Substitutions in an antibody Fv against phosphoribosyl-ATP pyrophosphatase

The target is phosphoribosyl-ATP pyrophosphatase from Alphaproteobacteria.

Target sequence: MVDSLDRLYAAVLAAKRADPHTSRTARLLHSGRAKMAKKLAEEAIEVIIDAMHGGREAVIRESADLLYHLVVLWGAAGVNPKDVWKEMDRRERLLGIAEKLPKAAPEPEPRRQIVALESRRLHKRR

Starting Fv, with VH and VL each numbered sequentially: VH: QVQLKESGPGLVAPSQSLSITCTVSGLSIDFYVFNWVRQPPGKGLEWLGMITPSGKTSYNSTLKSRLSISKDNSKSQIFLKMNSLQTIDDARYYCVRIEVLKFFLAYWGQGTLVTVSA VL: QAVVTQESALTTSPGETVTLTCRSSTGAVTTNNLANWVQEKPDHLFTGLIGATNNLIPGVPARFSGSLIGDKAALTITGAQTEDEAIYFCALFYNRVWVFGGGTKLTVL

In silico complex, binder last:
């Protein structure tokens, strides 16, 4: 069975015991969970940027980087990808992942948020 | 409160290099995209380039060979280097922060004036 | 490289509704171009107004709105005020590159 993410996870587990001076994945694993999470967030931002007018090939490359960092984080957190696949299968059976949306809460949509106003507005409006 | 402040040399001789630093206070720069933009006297805005949280850069294609953008997260600083300056590079140079999920070019520094003269 | 085109100048009066436009040389402006609108006032004071086509930047007066009209991005000022006299730039996003328009000088008489 060929599944590149399951093979990556096995390599990540092996890297837990590798010398961080000879393996980039081992170095990342030894850097701590906060840094691994930061790298994941950085790669998610690259995917987002390329999804905006960036083209198919850029999204493919950045998605691979994102998935790599996600699997590294799973390894550090003790999450087996098999359990993630089981959860995805459960959702597909019950809800149809790609086709079913929750019954709506009313608008406003989730993109609205209250954020602190930037300093320039406050300085000028006093 | 969050502030962006550009500091640069003011005056640069022709053919020399420009280095400008954008110092950000009141905010970690770790998860923001920063842009460099310039305005020549009496003219419009010209985008120079950007740097993403991961450190990837992109540049204005007509200026790319002369530009370098970098950052230091620990110092909350973003850097612009431009080589081979000529008088056409006279401008006020601005550091501009984007909020990625909203893609706002909303948060501008005061800009720093650069004059290229002998 | 794409060219972004705006009206050079527009004149309006207090209380009027005015619309500024932003055209791309590459075709119709879409939401993927993430149109931004930025206001320049004296002396070199830049303020973002609108991002991602129609999102009002926090702290910007509600009389400003962004949209797509036909093939163009648009900034509409509903009930223009004398302090809205300024130069307005649009910026469009193309594969990790921003391109500014030439700017529109809005006069409010």

All structures and changes in binding described here come from prediction, not from measurement.

1. The first variant is VH Thr52Ile, in CDR-H2. The threonine hydrogen bonds to target Glu46 and packs against both Glu46 and Ile49. With isoleucine, the Fv is a far poorer predicted binder than the starting design, which remains the current lead. The variant has no reliable pose, so its contacts are unknown. Isoleucine keeps threonine's branched shape but is larger and has no hydroxyl, so a likely problem is that it crowds the Glu46 carboxylate while taking away a hydrogen bond partner.

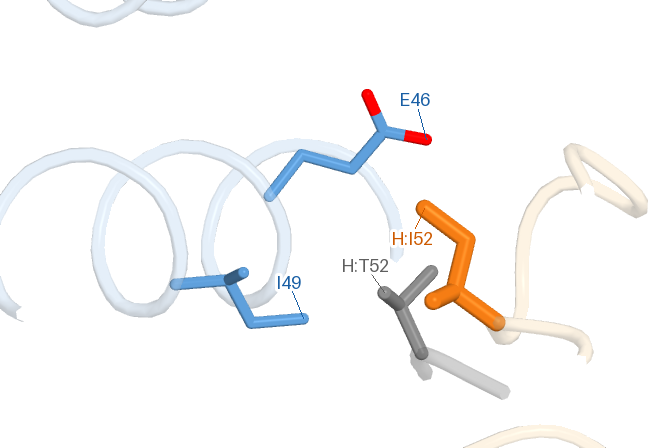
VH Thr52Ile beside target Glu46 and Ile49, with the old side chain in gray, the new one in orange and target residues in blue. These views use one predicted model apiece and draw its polar contacts as dashes; the text follows the consensus of the predictions, so the two can differ.

2. Next, VL Asn33Lys, Pro58Tyr and Arg96Leu are made together. Asn33 in CDR-L1 only grazes target His53, and Pro58 in CDR-L2 has no consistent contact. Arg96 in CDR-L3 forms salt bridges with target Glu46 and Asp50 and lies against Ile49. This variant scores far below the current lead and cannot be placed on the target with confidence. Losing the arginine is the obvious suspect, since leucine cannot pair with acidic side chains, but the other substitutions may contribute.

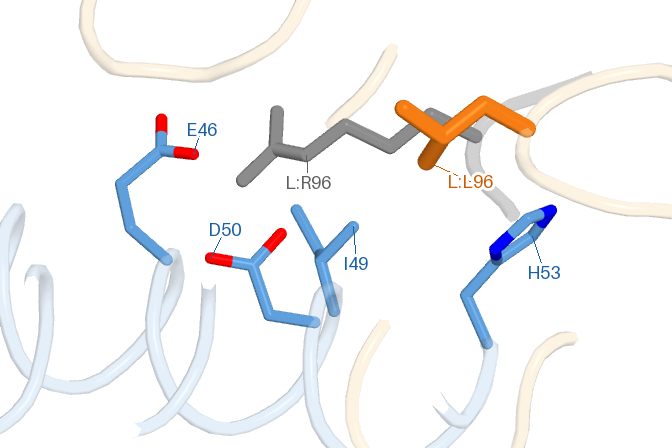
VL Arg96Leu with target Glu46, Ile49, Asp50 and His53.

3. VL Asn32Gly removes a CDR-L1 side chain at the edge of the interface, where it brushes target Met52 and His53. The result is a better predicted binder, and it becomes the current lead. Glycine makes the same marginal contacts, while VL Phe93 gains packing against target Ile49. A smaller, more flexible residue may let the neighboring loops settle closer to the target, though the contacts at position 32 itself do not explain the gain.

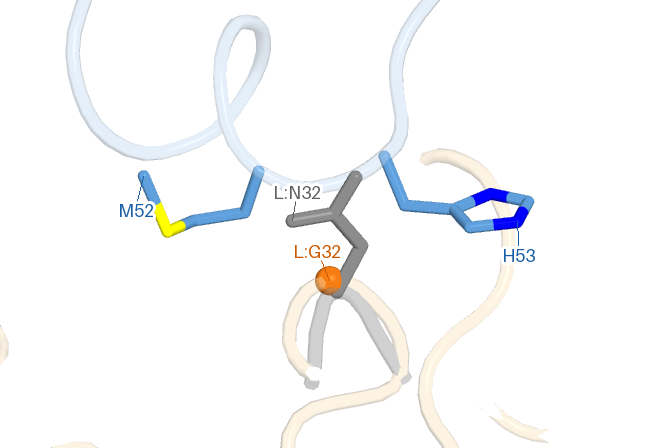
VL Asn32Gly near target Met52 and His53.

4. VL Phe93Lys replaces the CDR-L3 ring that now rests on target Ile49, Met52 and His53. The variant is expected to be a much weaker binder than the current lead, so phenylalanine stays. Lysine hydrogen bonds to the backbone of Ile49 and Met52 but does not reproduce the packing. VH Phe31 and Pro53 pick up contact with target Glu42, while VH Phe103 loses target Ile48 and VL Asn33 loses a hydrogen bond to His53, among other changes. Polar bonds seem a poor trade for an aromatic ring covering this largely hydrophobic patch.

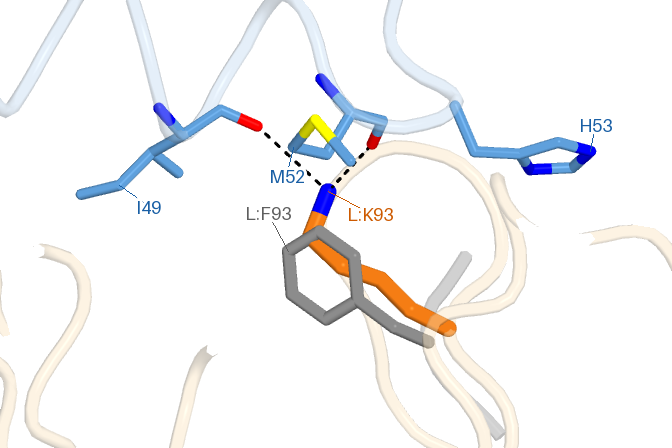
VL Phe93Lys with target Ile49, Met52 and His53.

5. Back in CDR-H2, VH Ser54Arg exchanges a small residue that touches and hydrogen bonds to target Glu46 for a long, basic one. It scores above the current lead and takes its place. The pose shifts, with the arginine lying along target Glu43 and Glu46 and forming salt bridges with Glu43, Glu62 and Asp65. Serine is neutral and too short to span this acidic cluster, so reach and positive charge probably account for the improvement.

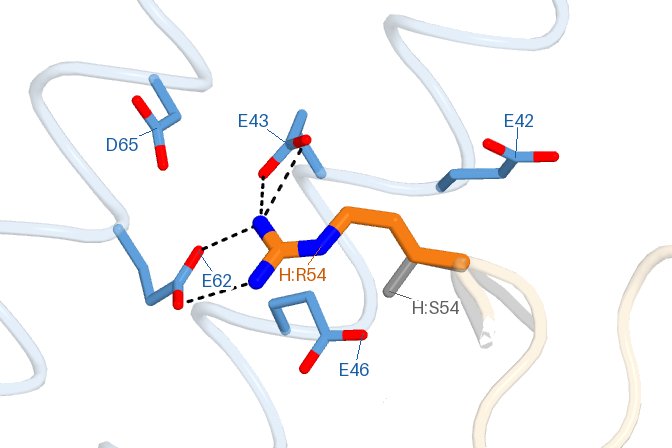
VH Ser54Arg with target Glu42, Glu43, Glu46, Glu62 and Asp65.

6. VH Arg54Lys swaps that arginine, with its salt bridges to target Glu43, Glu62 and Asp65, for the other long basic residue. The variant scores about level with the current lead, and arginine is retained. Although the pose moves, lysine makes the same salt bridges and the same packing against Glu43 and Glu46. This suggests that the site needs a positive charge on a long arm, with no special requirement for arginine's guanidinium group.

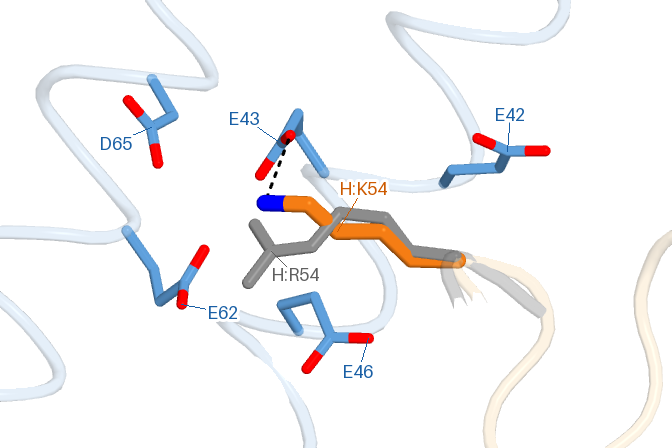
VH Arg54Lys among target Glu42, Glu43, Glu46, Glu62 and Asp65.

7. VH Arg54Tyr puts an aromatic ring in place of the same arginine, which sits in the target's acidic cluster. This is a much poorer predicted binder than the current lead and is dropped. In a shifted pose, tyrosine packs against target Glu42 and Glu46, and VH Phe31 also reaches Glu42, but the salt bridges from position 54 are gone. Taken with the lysine result, this points to charge as the useful property, since bulk alone does not replace it.

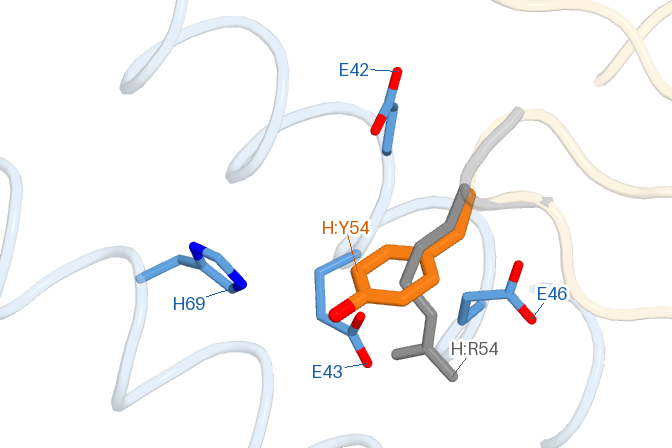
VH Arg54Tyr with target Glu42, Glu43, Glu46 and His69, the earlier binder overlaid on the new pose.

8. This variant combines VH Phe31Ile with VL Gly32Val and Arg96Ser. Phe31 in CDR-H1 packs against target Lys38, Ala41 and Ile45, Gly32 is in slight contact with Met52 and His53, and Arg96 pairs with Glu46 and Asp50. The combination falls far below the current lead in score, and no dependable pose emerges. Any of the substitutions could be responsible: isoleucine offers less surface than phenylalanine, valine restores bulk where removing it helped, and serine lacks arginine's charge and length.

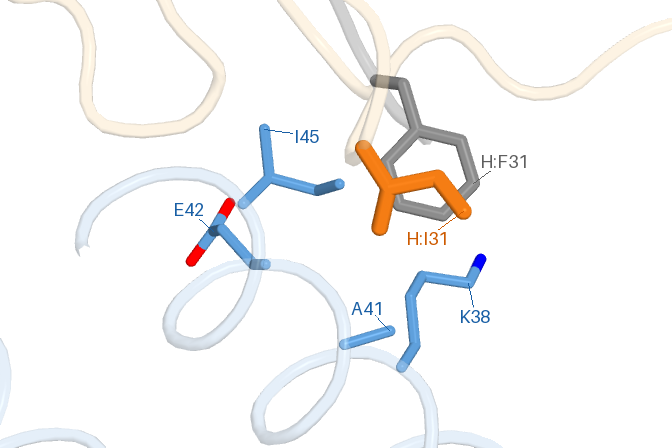
VH Phe31Ile with target Lys38, Ala41, Glu42 and Ile45.

9. VL Asn33Gln, Asn95Thr and Arg96Asn come as a set. In the current lead, Asn33 hydrogen bonds to target His53, Asn95 bonds to His53 through backbone atoms and touches Gly54, and Arg96 bridges to Glu46 and Asp50. A far weaker binder is expected from this set, and it is not kept. Its pose is too uncertain to read contacts from. Every variant so far that replaces Arg96 has fared badly, which fits an important role for its charge, but each includes other substitutions, so that role is not isolated.

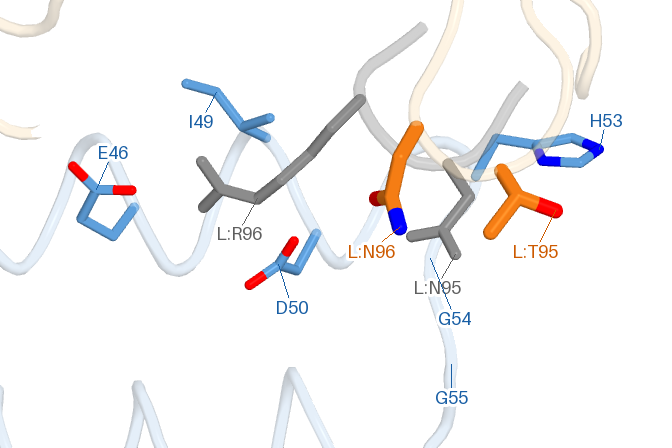
VL Arg96Asn and Asn95Thr overlaid on the earlier design's pose, with target Glu46, Ile49, Asp50, His53, Gly54 and Gly55.

10. VH Val33Ile, Ile98Trp and Leu105Asn are introduced together. Val33 in CDR-H1 only just reaches target Ile49, while Ile98 and Leu105 in CDR-H3 make no persistent contact. The variant is a better predicted binder and becomes the current lead, with all three substitutions carried forward. The pose shifts and Ile33 packs against Ile49, as might be expected from a slightly longer hydrophobic side chain. Trp98 and Asn105 still have no steady target contact, but VH Phe104 takes over from Phe103 on target Ile48 and Met52. They may therefore act by reshaping CDR-H3, although no single substitution can be credited.

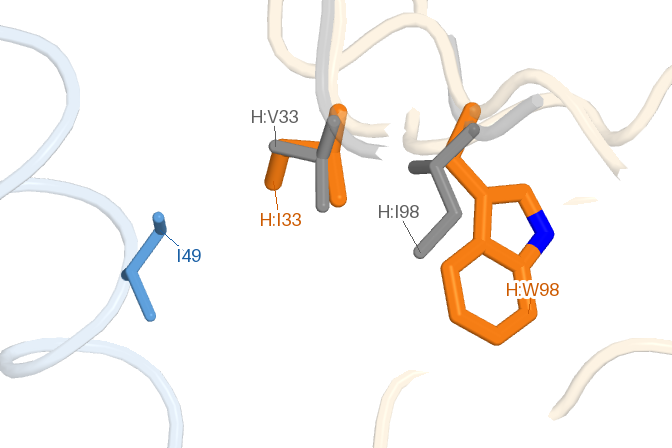
VH Val33Ile and Ile98Trp, with target Ile49.

11. VL Tyr94Pro alters a CDR-L3 residue whose ring packs against target His53. Compared with the current lead, it is expected to be a much weaker binder, and tyrosine is kept. The pose changes and proline hardly meets His53. Next door, VL Asn95 loses its backbone hydrogen bonding to His53 and its contact with Gly54. Beyond removing the aromatic surface, proline restricts the backbone, which probably disturbs the loop shape that those bonds require.

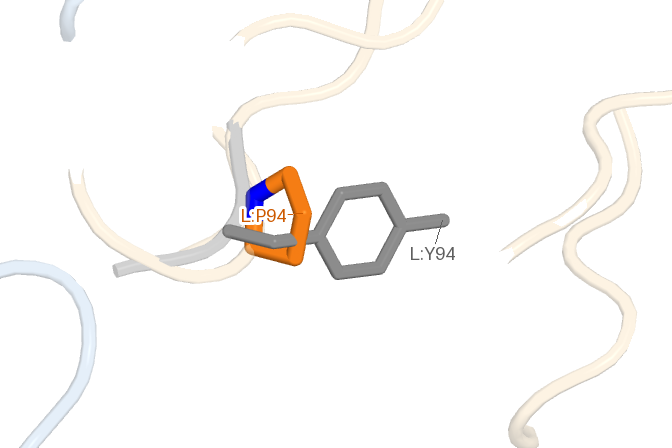
VL Tyr94Pro, with the earlier binder overlaid on the new pose and no target residue near enough to draw.

12. VH Arg54Tyr is now made in the lead that carries Ile33, Trp98 and Asn105, where the arginine still pairs with target Glu43, Glu62 and Asp65. Again the variant scores far below the current lead, and this time it has no trustworthy pose. Seeing the loss in both backgrounds strengthens the inference that the acidic cluster needs a positive partner.

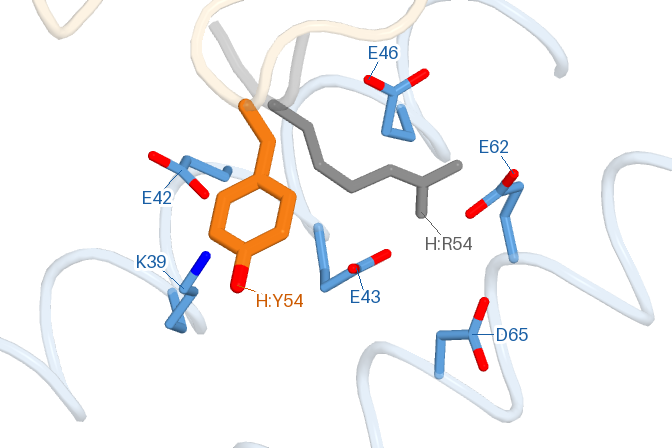
VH Arg54Tyr overlaid on the earlier design's pose, with target Lys39, Glu42, Glu43, Glu46, Glu62 and Asp65.

13. VL Leu34Gln changes the CDR-L1 leucine that packs against target Met52. The Fv becomes a poorer predicted binder, so the current lead stands. Glutamine makes only glancing contact with Met52, and VH Val100 and Phe104 both lose target Ile48. VL Asn33 regains a hydrogen bond to His53, apparently without making up the difference. A polar amide at this position likely loosens the hydrophobic packing that VH and VL share around Met52 and Ile48.

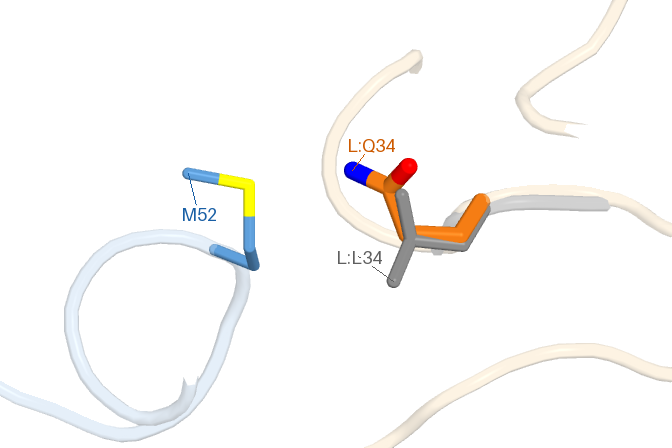
VL Leu34Gln beside target Met52, with the earlier binder overlaid on the new pose.

14. VL Tyr94Asn replaces the ring lying against target His53 with a small amide. This variant scores below the current lead, though the drop is smaller than with proline, and it is not adopted. Asparagine still touches His53 and hydrogen bonds to it, as does VL Asn33. However, VL Phe93 loses His53, and VL Asn95 loses Gly54 and part of its hydrogen bonding to His53. Both replacements of Tyr94 disturb Asn95, so the tyrosine probably helps position the whole CDR-L3 tip.

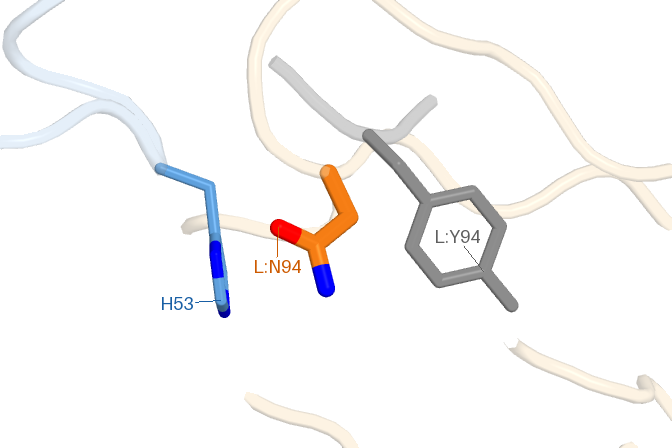
VL Tyr94Asn beside target His53.

The best design overall is variant 10, which carries VH Val33Ile, Ser54Arg, Ile98Trp and Leu105Asn along with VL Asn32Gly. It is a far better predicted binder than the starting Fv, and its interface is modelled with confidence.

Final sequence: VH: QVQLKESGPGLVAPSQSLSITCTVSGLSIDFYIFNWVRQPPGKGLEWLGMITPRGKTSYNSTLKSRLSISKDNSKSQIFLKMNSLQTIDDARYYCVRWEVLKFFNAYWGQGTLVTVSA VL: QAVVTQESALTTSPGETVTLTCRSSTGAVTTGNLANWVQEKPDHLFTGLIGATNNLIPGVPARFSGSLIGDKAALTITGAQTEDEAIYFCALFYNRVWVFGGGTKLTVL

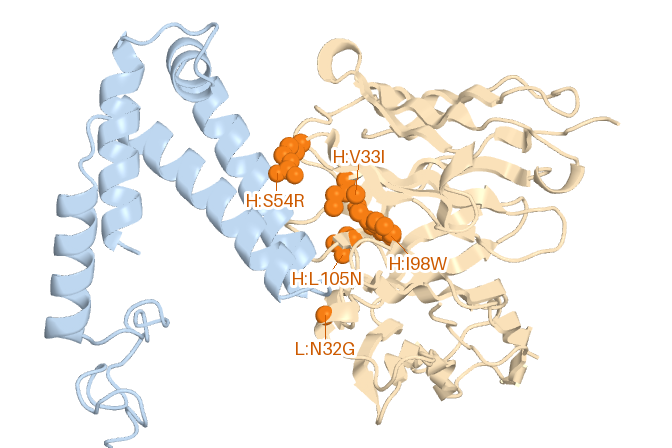
The whole final complex, with the target in pale blue, the binder in pale orange and side chains that differ from the start as orange spheres.

For this target, the predictions favor positive charge facing the acidic residues and hydrophobic packing on the helix surface beside them. VH position 54 does best with arginine or lysine, reaching target Glu43, Glu62 and Asp65, while VH Thr52 supplies a small hydroxyl-bearing partner for Glu46. VH Lys56 pairs with target Glu62, and VL Arg96 with Glu46 and Asp50. Both look worth keeping, although neither is tested alone.

On the hydrophobic side, the predictions favor aromatic VL Phe93 over target Ile49, Met52 and His53, and nonpolar VL Leu34 against Met52. In the final model, VH Phe31, Ile33, Pro53, Val100 and Phe104 complete the cover over target Ala41, Ile45, Ile48, Ile49 and Met52. At the target's His53 and Gly54 loop, the preferred arrangement is VL Tyr94 next to the backbone bonds of Asn95, with a small glycine nearby at VL position 32.

The changes to avoid are isoleucine at VH 52, tyrosine at VH 54, proline or asparagine at VL 94, and charged or polar replacements at VL 93 and 34. Several of these variants gain hydrogen bonds and are still expected to be weaker binders, so a new polar contact does not appear to justify giving up established packing.